# Editing a minibinder against ribosome-binding factor A

The target is ribosome-binding factor A, from unclassified Spirochaetota.

Target sequence: MSSKIRMQRLNRTIMKEISQVISTEVKDPRLLSLISVVNVDLSPDMHNMKVEVSVYSRNEVHNIKSLEALSNAAGFISSLVSKNLRLKHAPNIEFKRSHLIEDTARIQKAIKEMTGDDSVDESQDQ

Starting minibinder, 67 residues: SLREFLEDHYEKLMNQAIFRFDYARREIRKAGELSEEMREFLEDVVELGKEYLAHAEKVKKEIEKLN

Modelled complex:
């Protein structure tokens, strides 16, 4: 309860800081893609962190290279974020690409199946 | 819960839309005059922001059905 709330607050704080670091410190002129942080999920032991990002440009090769460059900078980003937030240690960051729009379609399909155009399925838990 | 999951997804979609609209606004103010390449890029950013907004509205409708 309080530990879950504490982790949620920490995740939000880290998300803000990672966004700031990316916007100001990770400036590679070969990164032509617009990068935004979608979500941060710090492991309960605080050693591993998954960061979902949106990477946008018209050129998918640039998008892939931008994600690779971001992943190559993960150690630098982790160190700077940990320093700025005074964290006990720097977590191992894994950057992964967000599928937020595609997930919306899957969610709508799942909800339709639970509430059923065909029939109501009362066995669904939620 | 399903409601909490949907509200979280909605928030993420809205944040992505807002980010893109704010980014475009700032670049227009900063540049003063836009190259054709930058103008086209910012138009795409705004269009993607609208796409996030449209998907957010779909999720919002699902949340309202739970009420």
């Amino acid at each position: 309860m309080s530990s879950k709330i504490r982790m949620q607050r920490l995740n939000r704080t880290i998300m803000k800081e990672i966004s700031q670091v990316i916007s100001t410190e990770v400036k590679d002129p070969r990164l032509l893609s617009l990068i935004s942080v979608v979500n941060v999920d710090l492991s309960p032991d605080m050693h591993n962190m998954k960061v979902e990002v949106s990477v946008y440009s018209r050129n998918e090769v640039h998008n892939i290279k931008s994600l690779e460059a971001l992943s190559n900078a993960a150690g630098f980003i982790s160190s700077l974020v940990s320093k700025n937030l005074r964290l006990k240690h720097a977590p191992n960051i894994e950057f992964k690409r967000s599928h937020l729009i595609e997930d919306t379609a899957r969610i709508q399909k799942a909800i339709k199946e639970m509430t059923g155009d065909d029939s109501v399925d009362e066995s669904q838990d939620q | 819960s399903l409601r909490e999951f949907l509200e979280d997804h909605y928030e993420k979609l809205m944040n992505q839309a807002i980010f893109r609209f704010d980014y475009a606004r700032r670049e227009i103010r900063k540049a003063g005059e836009l190259s054709e390449e930058m103008r086209e890029f910012l138009e795409d950013v705004v269009e993607l922001g609208k796409e996030y907004l449209a998907h957010a509205e779909k999720v919002k409708k699902e949340i309202e059905k739970l009420n």

All structures and binding outcomes here are computed predictions, and none has been measured.

## Helix 2, from the target's Y56 to I111

On the binder's second helix, L48 rests against the target's Y56, while V59 only grazes target T104. What is the predicted effect of L48→I/V59→S on binding? Positive, and this becomes the working design. I48 keeps the Y56 contact, and S59 has no steady partner. Isoleucine may fit the ring better, or serine may suit a position with little to bury, but the trial cannot separate the two.

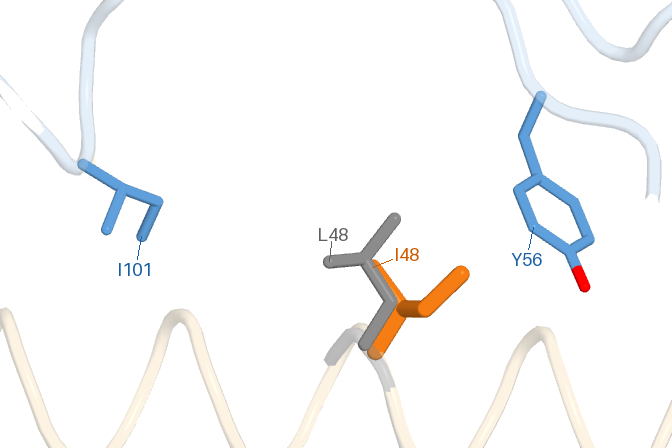
L48→I near target Y56 and I101, with the old side chain in gray, the new one in orange and target residues in blue. Here and below, any dashes link polar atoms that lie close in one sampled model; a bond that most other predictions lack is treated as absent in the text.

Further along helix 2, E62 lies against Q108 and I111 on a target helix. In which direction does E62→M push binding? Upward, the prediction says, and the edit is carried forward. M62 keeps both contacts and adds target I107. A flexible, nonpolar side chain probably suits these two isoleucines better than a charged one does.

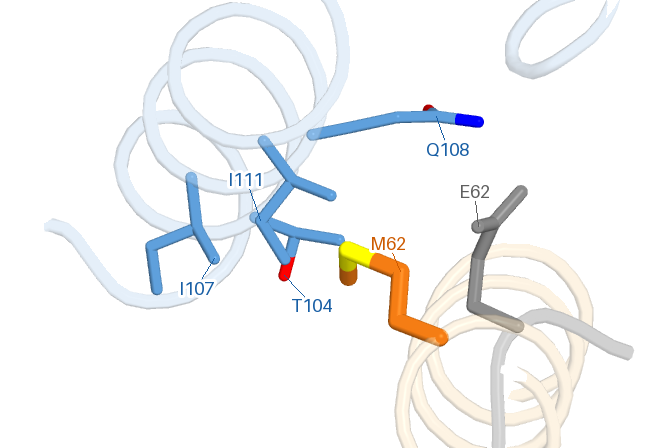
E62→M beside target T104, I107, Q108 and I111.

## Both helices against the target's strands and helix

Binder Y23 touches target L34, while binder D44 hydrogen-bonds to target Y56 and forms a salt bridge with target R58. With Y23→W/D44→L, is binding tightened or loosened? Greatly loosened, by the look of the prediction, which gives no reliable placement for the binder. Leucine can make neither of aspartate's polar bonds, and tryptophan may be too bulky, so either edit could be responsible.

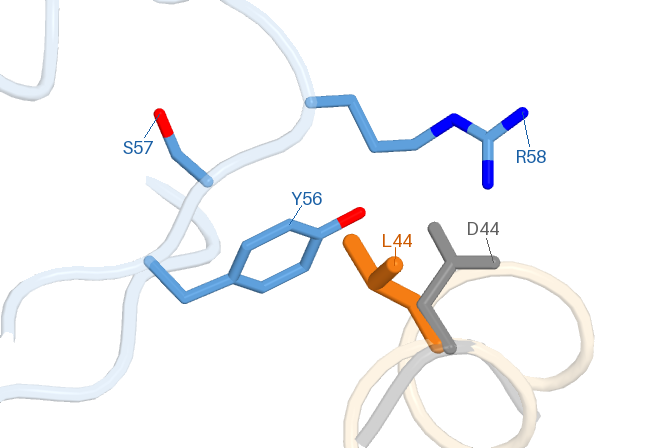
D44→L laid onto the earlier design's pose, near target Y56, S57 and R58.

E51, in the middle of binder helix 2, leans on target I101. What does E51→P do to predicted binding? The effect is strongly negative. P51 hardly reaches I101, and three contacts around the target's L32–L34 stretch disappear: binder R20 with L34, and binder E37 and M38 with L32. Proline lacks the backbone hydrogen-bond donor a helix needs, so it probably distorts this one.

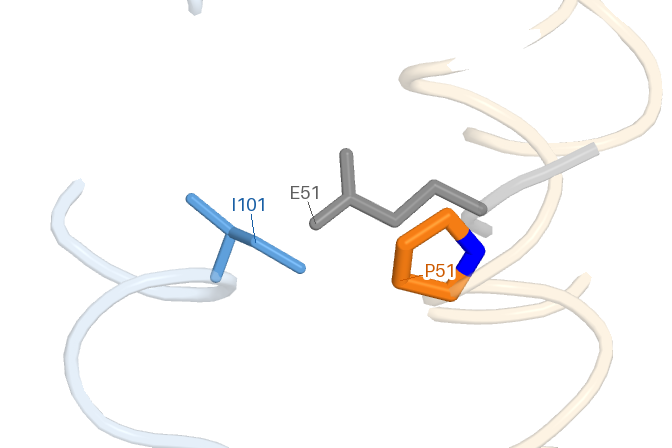
E51→P next to target I101.

L6 on binder helix 1 meets target I111, and binder D44 holds target Y56 and R58. Which way does L6→F/D44→N move binding? Far downward, as modelled. F6 spreads across target I107, Q108 and I111, but nearby binder H9 loses target D103 and I107. N44 keeps the Y56 hydrogen bond and, being neutral, gives up the salt bridge. The missing charge and crowding by the new ring are both plausible causes.

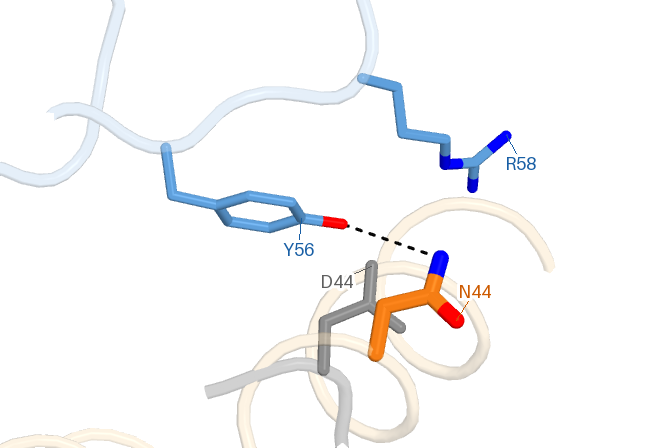
D44→N with target Y56 and R58.

Y23 on binder helix 1 lays its ring against target L34. Does Y23→V tighten or loosen binding? It is predicted to loosen it considerably. V23 makes no lasting contact, binder F19 also loses L34, and binder E37 and M38 leave target L32, although E37 gains a salt bridge to target R30. Valine seems too short to complete this hydrophobic cluster.

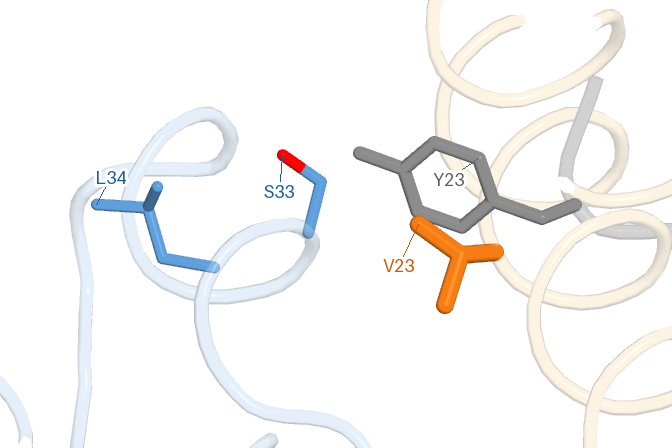
Y23→V near target S33 and L34.

Binder H55 sits against target I101 and T104, while K65, near the end of helix 2, brushes target S119 and V120. What is the effect of H55→Q/K65→W? Very negative for predicted binding. W65 reaches target I111, but Q55 only skims the histidine's partners, the binder shifts, and the three L32–L34 contacts go. Losing histidine's flat ring or making room for tryptophan could each unseat the helix.

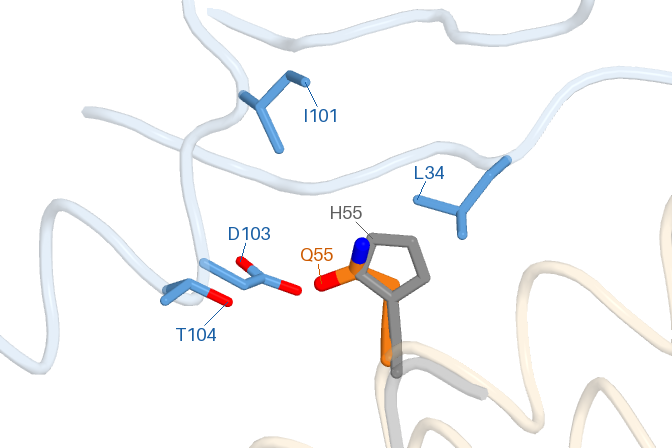
H55→Q with the old binder laid onto the new pose, near target L34, I101, D103 and T104.

Binder F19 covers target L34 and S36, and binder F41 fits against target L32, S33 and Y56. In which direction does F19→E/F41→V push binding? Steeply downward in the prediction, with no dependable pose. One edit puts a charge beside a leucine and the other shrinks a large side chain, so together they probably strip away much of the hydrophobic packing.

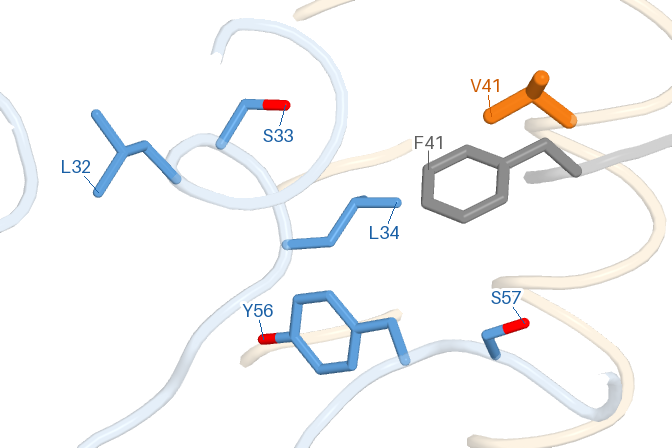
F41→V among target L32, S33, L34, Y56 and S57.

On the target helix, I107 touches binder F5, and I107, Q108 and I111 touch binder M62. With F5→D/M62→E, is binding tighter or looser? Much looser, computationally, and the binder's position becomes uncertain. Returning to E62 undoes an earlier gain, and D5 brings a second negative charge to the same isoleucines. The patch appears to prefer nonpolar partners, though the share due to D5 is unknown.

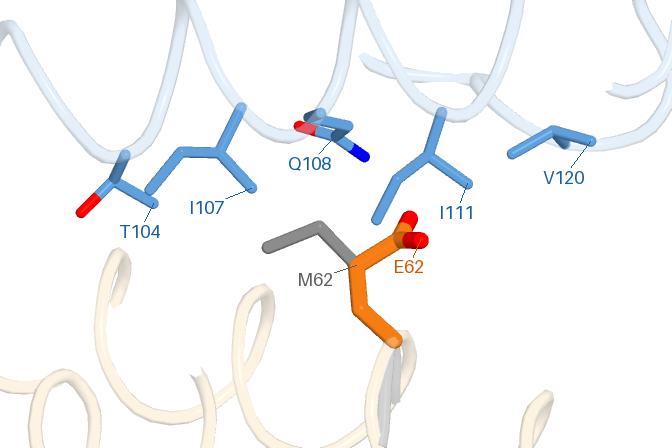
M62→E laid onto the earlier design's pose, near target T104, I107, Q108 and I111.

## Around the target's S36 and Y56

The working design, still carrying I48, S59 and M62, sets F19 against L34 and S36 on a target strand. What is the expected effect of F19→Y on binding? Negative. Y19 touches the same two residues, so the contacts do not explain the decline. One possibility is that the added hydroxyl loses access to water without gaining a hydrogen bond in return.

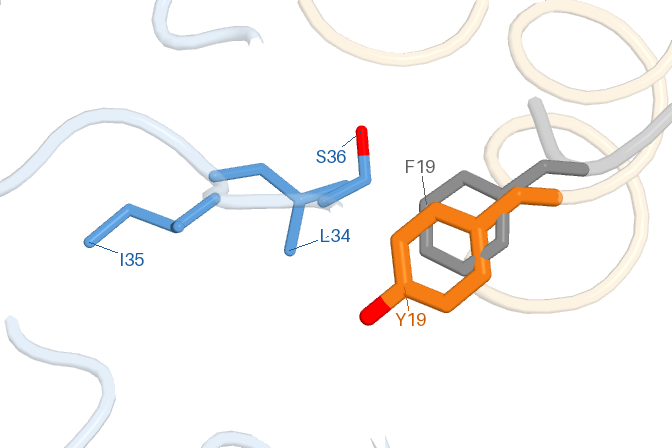
F19→Y beside target L34, I35 and S36.

Binder Q16 hydrogen-bonds to target S36 and the backbone of V37, and also touches V38. Binder E37 rests on target L32. Where does Q16→L/E37→A send predicted binding? Sharply downward, leaving no trustworthy pose. Leucine cannot replace glutamine's hydrogen bonds, which may align the binder with the strand, although shortening E37 could also contribute.

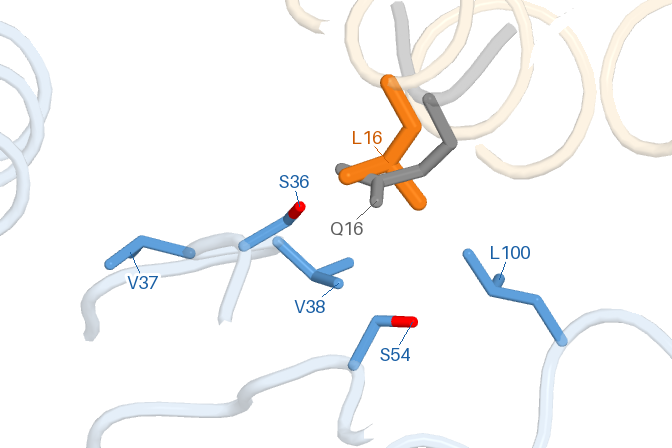
Q16→L near target S36, V37, V38, S54 and L100.

Binder I48 presses on target Y56, while binder K58 has only glancing contact with target T104 and Q108. Does I48→K/K58→R tighten or loosen binding? It loosens it a great deal, going by the prediction. K48 still meets Y56, R58 on the binder merely brushes target Q108, S123 and Q124, and the three L32–L34 contacts are lost. A partly buried charge at 48 may be costly, but neither edit is tested alone.

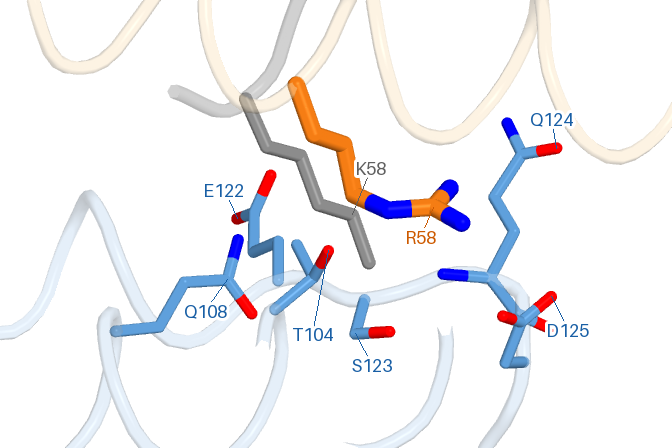
K58→R near target T104, Q108, S123 and Q124.

The next trial, I48→W, changes only that binder isoleucine beside target Y56. What is its effect on binding? Strongly negative, as computed. W48 maintains the Y56 contact, yet the same three L32–L34 contacts vanish. The large ring may prop the helix away from the target, which suggests that position 48 suits a compact hydrophobic residue.

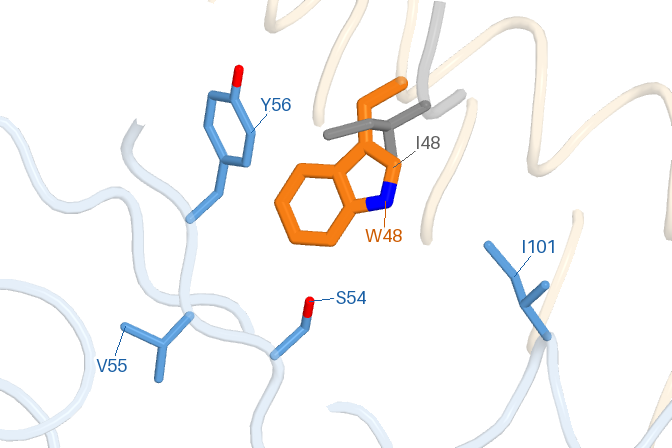
I48→W with target S54, V55, Y56 and I101.

Back on helix 1, binder F19 lies over target L34 and S36. In which direction does F19→Q push modelled binding? A long way down. Q19 gains a hydrogen bond to S36, but binder E37, M38 and F41 all lose target L32. The new bond apparently cannot replace the ring. Tyrosine, which keeps a ring, costs less, and phenylalanine fares best of the residues tried here.

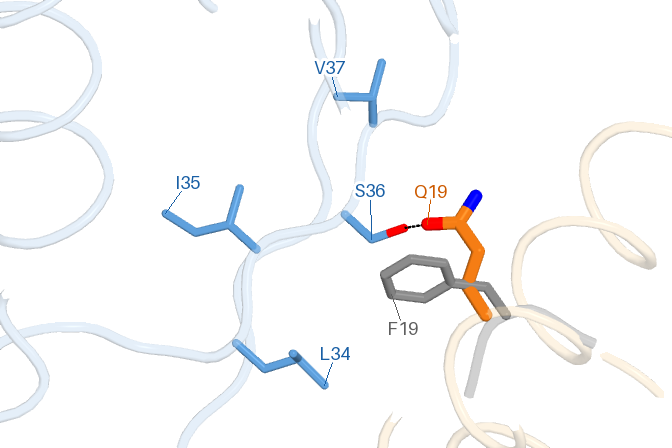
F19→Q beside target L34, I35, S36 and V37.

Binder Q16 supplies the hydrogen bonds to target S36 and the V37 backbone. With Q16→I alone, is binding tightened or loosened? Markedly loosened, by the look of the model. I16 touches S36 but makes neither bond, and binder R20 loses its hydrogen bond to target S54. New contacts elsewhere, including a hydrogen bond from binder E51 to target Y56, do not compensate. Along with the leucine trial, this points to a need for glutamine's polar amide.

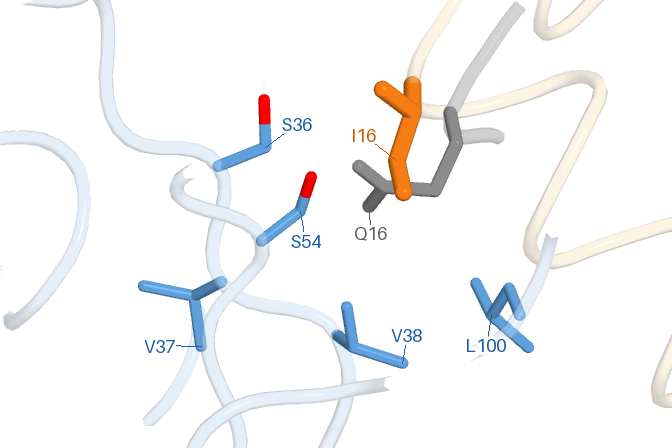
Q16→I near target S36, V37, V38, S54 and L100.

## Around the target's L100 and the interface rim

Binder L13 contacts target L100, and binder F41 nestles among target L32, S33 and Y56. What is the predicted effect of L13→T/F41→M? Heavily negative, and no convincing pose emerges. Threonine is shorter, more polar and less at home in a helix than leucine, while methionine lacks phenylalanine's rigid face. Both edits tried at 41 come paired with another, so that position's own importance remains an inference.

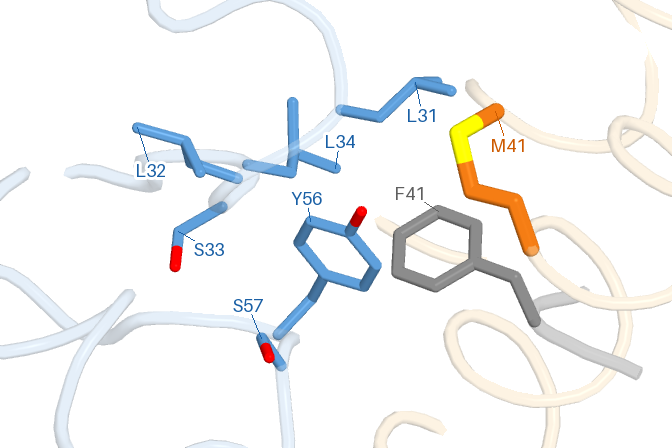
F41→M among target L32, S33, L34 and Y56.

Binder L6 touches target I111, and binder K12 lies across target N39 and L100. Which way does L6→V/K12→Q push binding? Far downward in the prediction, and the binder adopts a different pose. V6 now meets target I107, while Q12 touches target S19 and S23 and hydrogen-bonds to target Q20. The shorter side chains may no longer hold helix 1 in place.

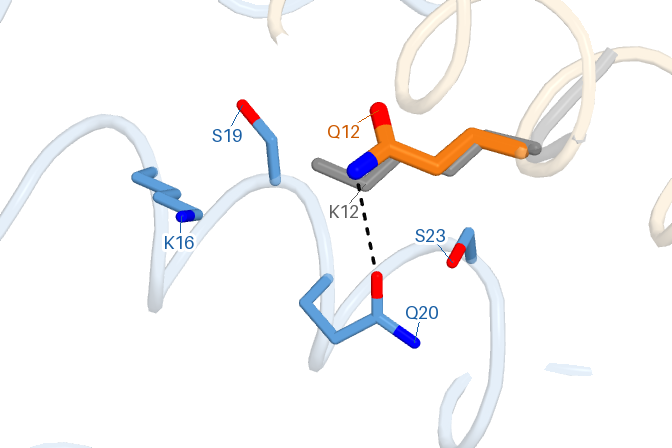
K12→Q with the old binder laid onto the new pose, near target K16, S19, Q20 and S23.

K12→G removes just the binder side chain that spans target N39 and L100. Is binding tightened or loosened? Substantially loosened, as modelled. The pose is again different, with G12 scarcely touching target S23. Both variants lacking this lysine relocate, so its long side chain probably helps position the binder. Glycine may also weaken the helix.

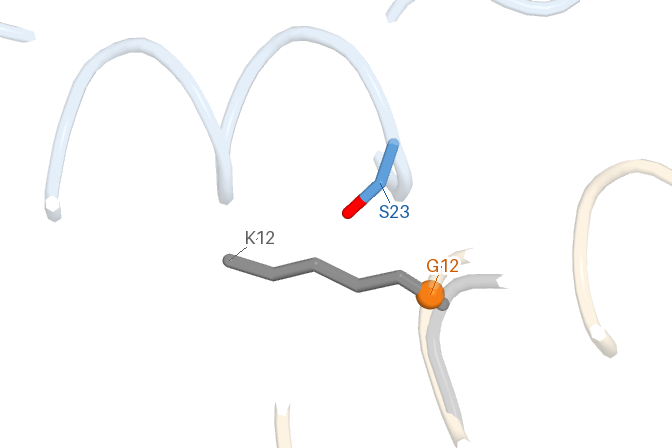
K12→G with the old binder laid onto the new pose, near target S23.

K61 on binder helix 2 only grazes Q126 at the target's C-terminus. What effect does K61→L have on predicted binding? A negative one. L61 finds no steady partner, and the three distant L32–L34 contacts drop out. The local contacts do not explain this, though a largely exposed position may simply prefer a charged residue.

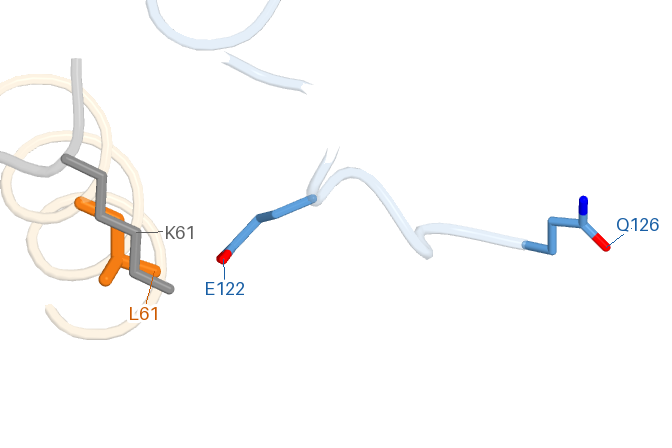
K61→L near target E122 and Q126.

## What this target wants from a binder

The best design overall carries L48→I/V59→S/E62→M. It is predicted to bind far better than the starting design, and its interface is modelled with confidence.

Its sequence: SLREFLEDHYEKLMNQAIFRFDYARREIRKAGELSEEMREFLEDVVEIGKEYLAHAEKSKKMIEKLN

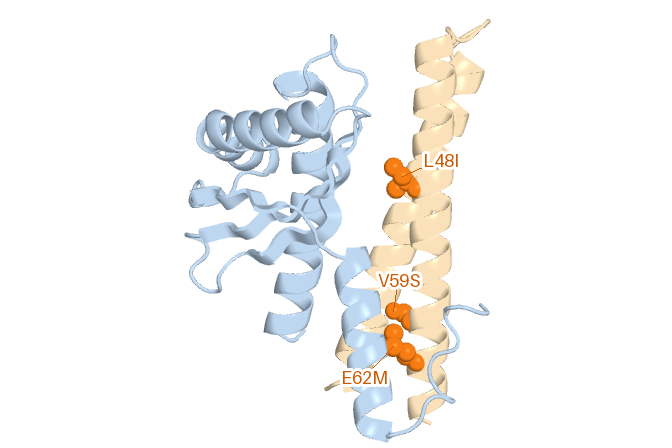
The whole final complex, with the target in pale blue, the binder in pale orange and side chains that differ from the start as orange spheres.

The predictions favor a binder that covers two hydrophobic areas. Around target L32, L34 and Y56, they favor aromatic rings at binder F19 and Y23, probably also at F41, and a compact nonpolar residue such as isoleucine at 48. Along the target helix, L100 and I101 are met by binder L13, Y52 and H55, with H9 hydrogen-bonding to target T104. Target I107 and I111 suit nonpolar partners at binder F5, L6 and M62, and methionine at 62 is the one gain traced to a single edit.

Polar side chains appear to set the alignment. The predictions favor keeping binder Q16 for its hydrogen bonds to target S36 and V37, and binder K12 across target N39 and L100. Binder D44, paired with target Y56 and R58, also looks worth keeping, though that evidence comes only from double edits.

They disfavor proline within helix 2, a very bulky residue at 48, shrinking the aromatic side chains, adding charge to the hydrophobic areas, and replacing hydrogen-bonding or exposed polar residues with greasy ones. A new contact is not enough in itself, since several variants gain one while losing others across the interface, and their predicted binding falls.